The target was a winged helix DNA-binding domain-containing protein from Micrococcales.

Target sequence: MNDDGFDPVIHPLARLRICALLDPVHHEAFATVRGLLGFTDSTLSKHIRVLIDAGYLEPTNAGRSGRRPVTLAMTRAGRESFHRHIEALNQLAGTPKETNP

Starting antibody Fv, numbered sequentially along each chain: VH: DVQLQESGPSLVKPSQTLSLTCSVTGDDIENRTLSWIRKFPGNRLEYMGYVFNKADLGYNPSLKSRISITRDTSKNQYYLDLNSVTTEDTATYYCANPLRGYWGQGTLVTVSA VL: DIVLTQSPATLSVTPGNSVSLSCRASQSVDASLHWYQQKSHESPRLLIKYARIRHSGIPSRFRGRGRGTRFRLSINSVETEDFGMYFCQQSEDDHHTFGGGTKLEIK

In silico complex, binder last:
């Protein structure tokens, strides 16, 4: 349970951007994610390892017939945690509380 | 169903190389992290290292001169080699992906003359 | 090395009571601090990852908190199956050190 509504795996900007990119699609190629976010191979790979180990991403492999066949998809747990994290950000950014009569 | 299983010798002589295998069933190891962890007598856990790929691996600095962690994705196996063992290397050895909650049963390795 | 110091070394508790276990890091590990249980003759069991995220299947009586250098694992209403060793581990750097452990035993 996250006391402040934020997910500590997703909160770092690099991983937040990865999740934001993957959320609207079923999957995406590693190289496309790297290019869109402007990461080096090494930087993206380390963030992906953290997300995979947390259970938030599932790598898929089109077999060894492709060049770099790794594709990335968010798991159900990853999407749920990302959406909770975004809701927490929206509440923070929108106003801490509503003043009502 | 993901399972990890350690195999290798239960007795190794001092100065020899300890070689263990971690066999994985129920999952493809291509894009997975695997750590080796050992438990000494007296219930102390020691992290030995991990491998994710050739560019992303790490070793315990106190073991770095004598440890090697490798994998063979075609066999779905990981390997631990620990050179120049002494009796102080007697421990139960685990292969694990700790953050995914997967642990092998552990294998006791005794280093004795 | 990032050193993790667990206290107390041994904690005696009557089942039904609640406890809190401490883990202190020698430098900030942000939220990259994880908790494991190990009973005699068993492999370690992941309880809490990243300071406060319960692993699948872990009862809600286990709760983690902390950030930076100070972390706690709480066990509400300790049950008889909860006795054993508890370890913290950090993964902020490439050498994922463990703490020395806390033994939770029946009072």
């Amino acid at each position: 349970m996250n006391d402040d509504g934020f997910d500590p795996v997703i909160h770092p900007l690099a991983r937040l951007r990865i999740c934001a990119l993957l959320d609207p699609v079923h999957h995406e190629a590693f190289a496309t994610v790297r290019g869109l976010l402007g990461f080096t191979d090494s930087t993206l790979s380390k963030h992906i390892r953290v997300l995979i180990d947390a259970g938030y991403l599932e790598p898929t492999n089109a077999g060894r017939s492709g060049r770099r066949p790794v594709t990335l998809a968010m798991t159900r747990a990853g999407r749920e945690s990302f959406h909770r994290h975004i809701e927490a950000l929206n509440q923070l950014a929108g106003t801490p509380k509503e003043t009502n009569p | 169903d993901v399972q990890l299983q350690e195999s290798g010798p239960s007795l190794v002589k001092p100065s020899q190389t300890l070689s263990l295998t971690c066999s994985v069933t129920g999952d493809d190891i291509e894009n997975r992290t695997l750590s080796w962890i050992r438990k000494f007598p007296g219930n102390r856990l020691e992290y030995m290292g991990y491998v994710f790929n050739k560019a992303d691996l790490g070793y315990n600095p106190s073991l770095k001169s004598r440890i090697s962690i490798t994998r063979d994705t075609s066999k779905n196996q990981y390997y631990l080699d620990l050179n120049s063992v002494t009796t102080e290397d007697t421990a139960t050895y685990y292969c694990a992906n700790p953050l995914r909650g997967y642990w092998g049963q552990g294998t006791l390795v005794t280093v004795s003359a | 090395d990032i050193v993790l110091t667990q206290s107390p070394a041994t904690l005696s508790v009557t089942p039904g009571n609640s406890v809190s276990l401490s883990c202190r890091a020698s430098q900030s590990v942000d939220a990259s601090l994880h908790w494991y249980q190990q009973k005699s003759h068993e492999s370690p069991r992941l309880l809490i990852k990243y300071a406060r995220i319960r692993h699948s299947g872990i009862p809600s009586r286990f709760r983690g908190r902390g950030r930076g250098t100070r972390f706690r694992l709480s066990i509400n209403s300790v049950e008889t199956e909860d006795f054993g060793m508890y370890f913290c581990q950090q993964s902020e750097d490439d050498h994922h050190t463990f703490g020395g452990g806390t033994k939770l035993e029946i009072k």

All structures and binding effects described here were inferred by computation, not observed.

The first trial, heavy Y50H/A55T/L99I with light K49F, was expected to help. Light F49 traded a hydrogen bond to the backbone of target A54 for nonpolar contact with that residue. Heavy I99 lay against target D53 as leucine had, and heavy N97 gained a hydrogen bond to it. These changes may have offset lost packing between heavy position 50 and target R49, and between light A31 and target P8. Heavy T55 only grazed the target. All four substitutions entered the working design.

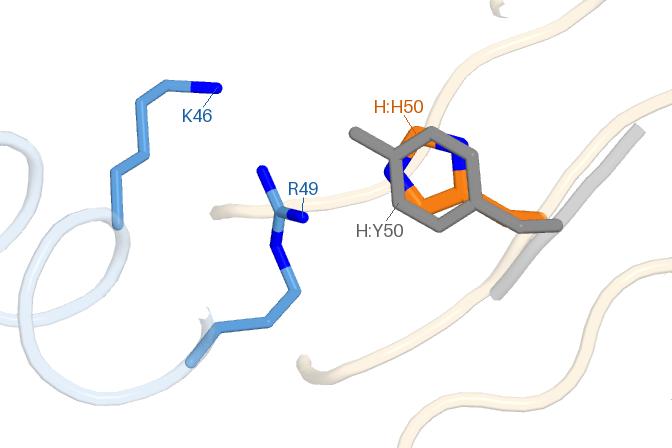
Heavy Y50H is shown with the old side chain gray, the new one orange and target K46 and R49 blue. These views use one predicted model apiece and draw its polar contacts as dashes; some don't hold up in repeat predictions, and the text doesn't count them.

Heavy N31S/F52L/D56Q with light Y50F was expected to hurt greatly. The variant could not be placed reliably, so any explanation rested on the old contacts. Glutamine removed the charge that paired heavy D56 with target R49, and leucine replaced the heavy F52 ring lying against target R49 and I52.

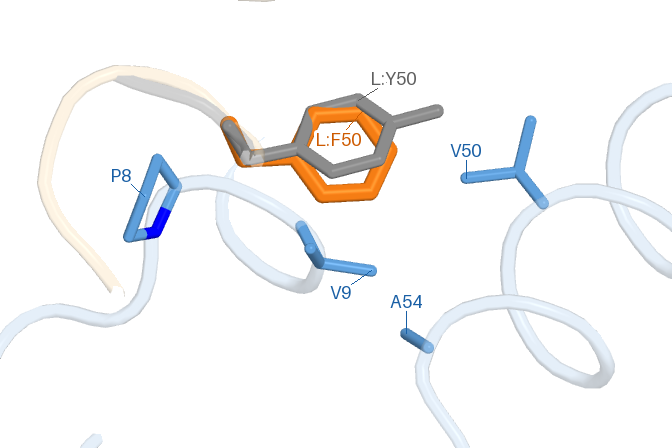
Light Y50F is overlaid on the earlier pose near target P8, V9, V50 and A54.

The next trial, heavy N31W/N97R/I99N with light D30Y, was expected to hurt. Heavy W31 extended its contacts beyond target P59 and V70 to I48 and I52. However, heavy R97 lost the hydrogen bond to target D53, heavy N99 hardly reached that residue, and the salt bridge from light D94 to target K46 disappeared. Extra hydrophobic contact apparently could not make up for these losses.

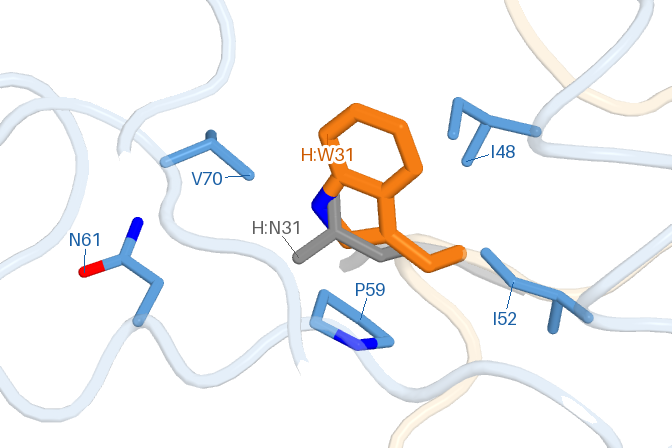
Heavy N31W is shown with target I48, I52, P59, N61 and V70.

Combining heavy R32S/T33S with light F49K/R52Y was expected to hurt badly. Heavy S33 preserved threonine's contacts, but heavy S32 lost the salt bridge to target E58. Light Y52 stayed against target P8 while giving up the salt bridge to D4 and the hydrogen bond to the F6 backbone, and light K49 only brushed target A54. Removing arginines from two separate acidic sites was a plausible cause.

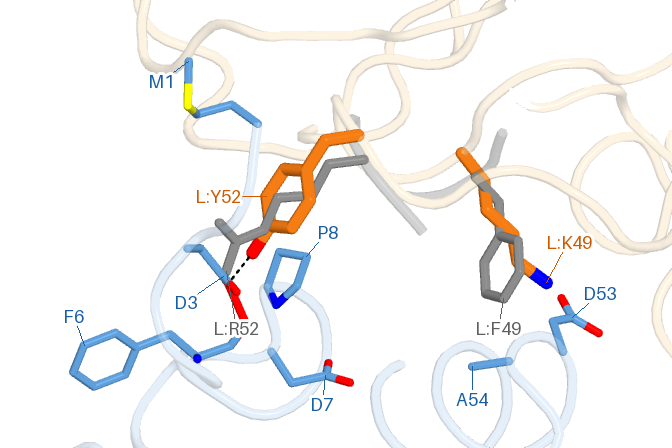
Light R52Y and F49K are shown with target residues including F6, P8, D53 and A54.

Heavy F52A with light Y50R/R52T/I53L was expected to hurt severely. No dependable binding mode emerged. Alanine stripped away the ring facing target R49 and I52, while the light substitutions altered three residues around target P8, placing a charge where tyrosine had met a nonpolar patch.

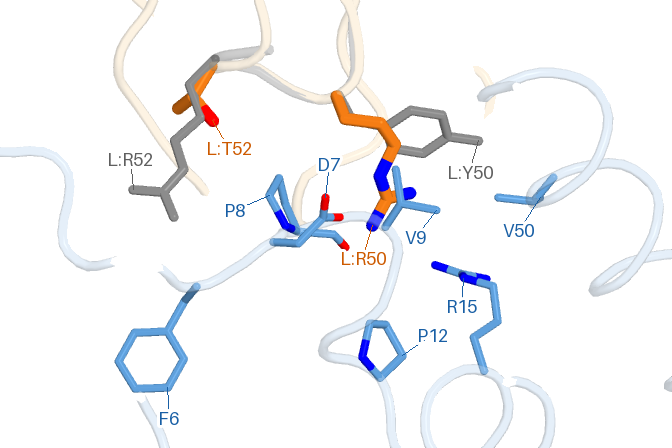
Light Y50R and R52T are overlaid on the earlier pose near target F6, P8, V9 and V50.

With heavy T55N/D56G/I99L and light R52S, the changes were expected to hurt considerably, and the complex was left uncertain. Heavy G56 and light S52 could not reproduce the salt bridges to target R49 and D4. These losses seemed likelier causes than the return to heavy L99, which the starting design had accommodated.

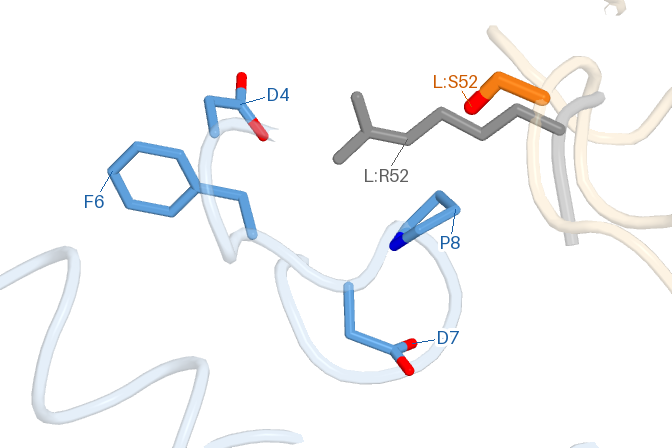
Light R52S is overlaid on the earlier pose near target D4, F6, D7 and P8.

A trial of heavy N97H/I99F with light Y50F/D94L was expected to hurt greatly. Its geometry was unresolved, but both heavy substitutions changed side chains meeting target D53, where rings may have fitted poorly. Light L94 also lacked the charge that had paired with target K46.

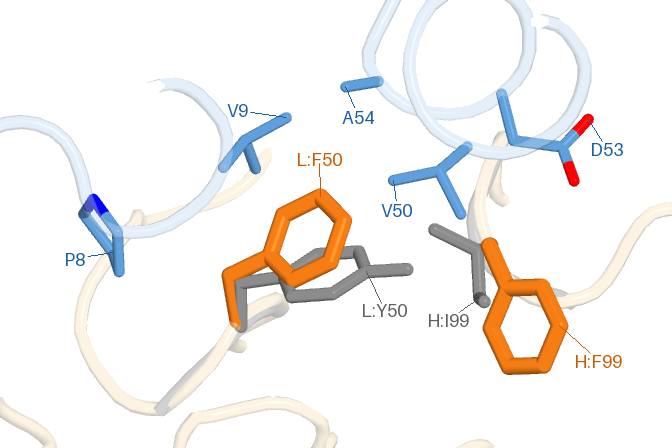
Light Y50F and heavy I99F are overlaid on the earlier pose near target P8, V9, V50 and D53.

Heavy D56W/R100N with light Y50M/R52V was expected to hurt markedly and gave no trustworthy arrangement. The charged partners of target R49 and D4 both became hydrophobic. Tryptophan can stack on arginine, but any such benefit at heavy position 56 did not rescue this combination.

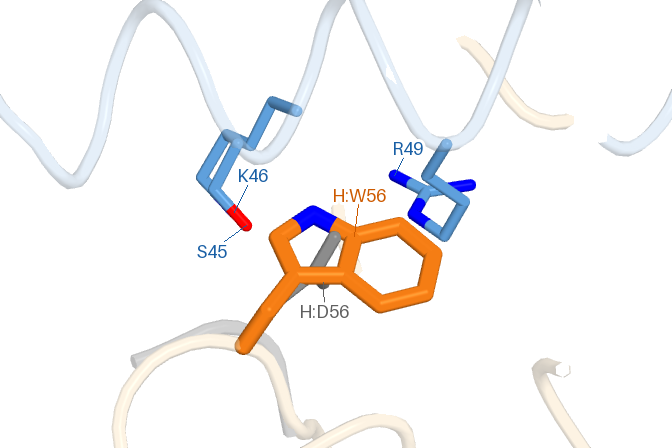
Heavy D56W is overlaid on the earlier pose near target S45, K46 and R49.

The substitutions heavy T33K/F52V/I99L were expected to hurt badly, with no clear placement on the target. Heavy T33 had rested against target R49 and donated a hydrogen bond to D53. Lysine might have paired with that aspartate, but it brought length and positive charge beside the arginine, just as heavy V52 reduced the neighboring packing surface.

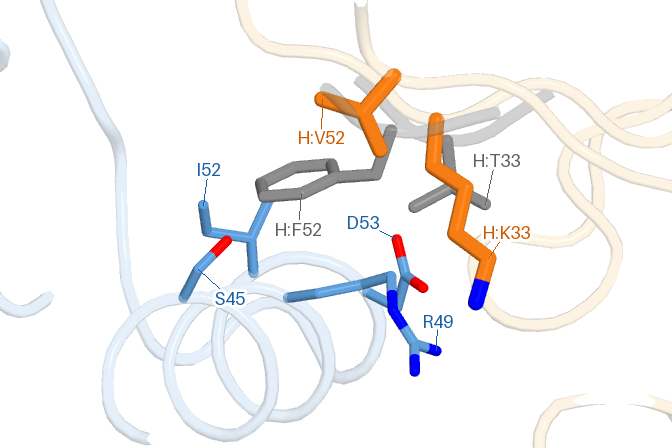
Heavy F52V and T33K are overlaid on the earlier pose near target R49, I52 and D53.

Heavy T33V with light F49L/Y50G/R52H was expected to hurt severely. The orientation was uncertain. Valine kept threonine's shape but lacked the hydroxyl that bonded to target D53. In the light chain, glycine removed the ring covering target P8, V9 and V50, and histidine, shorter than arginine and mostly neutral, was probably a poor partner for target D4.

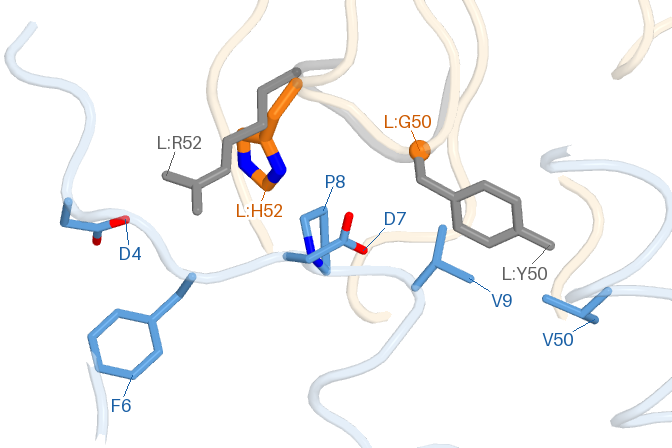
Light R52H and Y50G are overlaid on the earlier pose near target D4, F6, P8 and V9.

Heavy E30N/R100H with light A31Y was expected to help. Heavy H100 stayed against target D53 and added a hydrogen bond to its backbone. Light Y31 lay against target F6 and P8, a patch suited to an aromatic ring that alanine had scarcely reached. Heavy N30 remained peripheral. The gains apparently outweighed the approach of heavy D27 to the like-charged target E58, and light R52 exchanged its hydrogen bond to the target F6 backbone for packing. All three substitutions joined the working design, though their separate contributions were unknown.

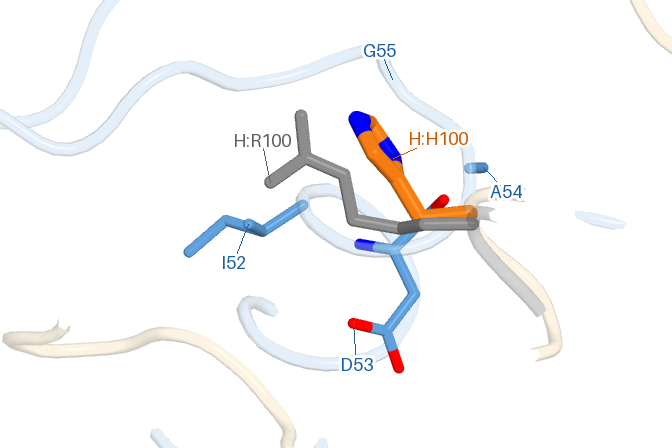
Heavy R100H is shown with target I52, D53, A54 and G55.

Against this working design, heavy R32K/F52Y/D56E with light Y31F was expected to hurt greatly. The variant had no reliable pose, although every substitution preserved charge or aromatic character. The old contacts did not explain so large an effect, unless the salt bridges to target E58 and R49, or the ring contacts, depended on exact geometry.

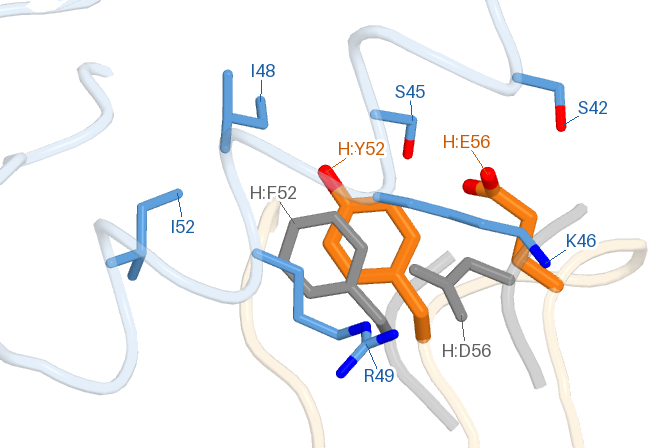
Heavy D56E and F52Y are overlaid on the earlier pose near target K46, R49 and I52.

The combination of heavy D56G and light Y31R/F49V was expected to hurt substantially, and its position could not be settled. It removed the acidic partner of target R49 along with the rings that had met target F6, P8 and A54, plausibly weakening the hold of both chains.

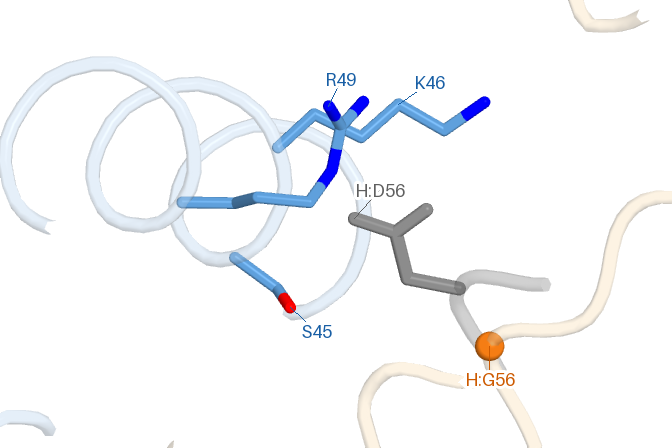
Heavy D56G is overlaid on the earlier pose near target S45, K46 and R49.

Light I53L/R54Q/D94P was expected to hurt badly, leaving the binding mode in doubt. Light I53 had contacted target P8, whereas light R54 and D94 only skimmed target M1 and K46. Such modest contacts offered little explanation, though proline may have distorted its loop.

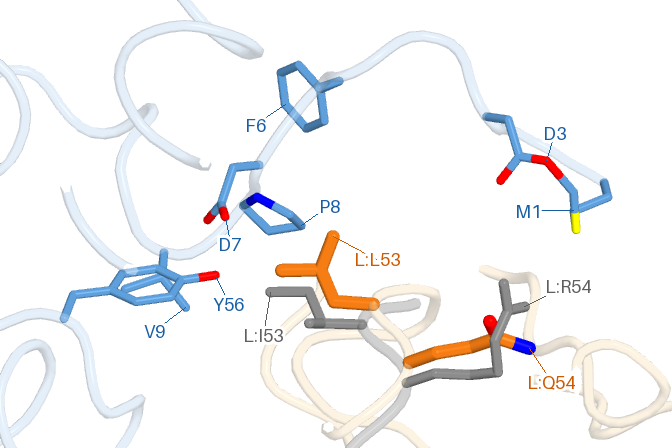
Light I53L and R54Q are overlaid on the earlier pose near target M1, F6, P8 and V9.

Heavy F52S/I99G with light R52Y was expected to hurt severely and yielded no credible complex. Serine and glycine withdrew bulk from the target helix bearing R49, I52 and D53. Light Y52 might still have lain against target P8, but it could not supply arginine's salt bridge to D4.

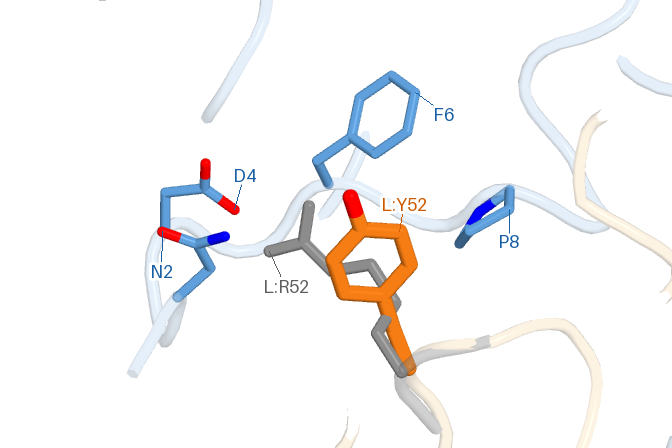
Light R52Y is overlaid on the earlier pose near target N2, D4, F6 and P8.

Heavy F52W/N53V/D56G was expected to hurt greatly, and no firm placement was found. Valine could not make the side-chain hydrogen bond to target S45, and glycine removed the salt bridge to target R49. The larger ring at heavy position 52 either fitted poorly or failed to compensate.

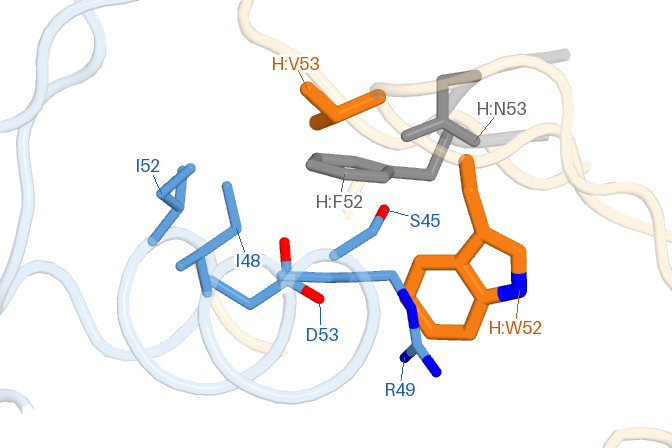
Heavy F52W and N53V are overlaid on the earlier pose near target S45, R49, I52 and D53.

The best design carried heavy E30N/Y50H/A55T/L99I/R100H and light A31Y/K49F. Its interface was modelled with confidence, and it was expected to bind better than the starting design.

Final sequence: VH: DVQLQESGPSLVKPSQTLSLTCSVTGDDINNRTLSWIRKFPGNRLEYMGHVFNKTDLGYNPSLKSRISITRDTSKNQYYLDLNSVTTEDTATYYCANPIHGYWGQGTLVTVSA VL: DIVLTQSPATLSVTPGNSVSLSCRASQSVDYSLHWYQQKSHESPRLLIFYARIRHSGIPSRFRGRGRGTRFRLSINSVETEDFGMYFCQQSEDDHHTFGGGTKLEIK

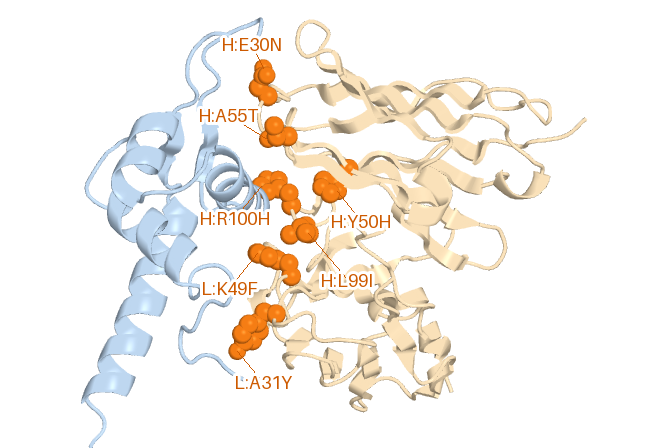
The whole final complex is shown with the target pale blue, the binder pale orange and side chains that differ from the start as orange spheres.

The predictions favored a binder that held both the target helix from S45 to A54 and the target's N-terminal loop. On the helix, target R49 was matched by a short acid at heavy 56 and a phenylalanine at heavy 52 that also reached target I52. Target D53 was surrounded by a small hydroxyl side chain at heavy 33, a branched aliphatic one at heavy 99 and a backbone-bonding histidine at heavy 100. Heavy N53 bonded to target S45, light F49 covered target A54, and heavy R32 paired with target E58 on the nearby strand. At the N-terminal loop, the preferred design offered light R52 to target D4, with light Y31, Y50 and I53 against the nonpolar patch of F6, P8 and V9.

The predictions argued against removing those salt bridges, shrinking the aromatic contacts or assuming that similar side chains were interchangeable. Every variant that replaced heavy F52, heavy D56, light Y50 or light R52 fared much worse. Because substitutions always came in groups, these preferences were inferences from combinations, and no single position's contribution was established.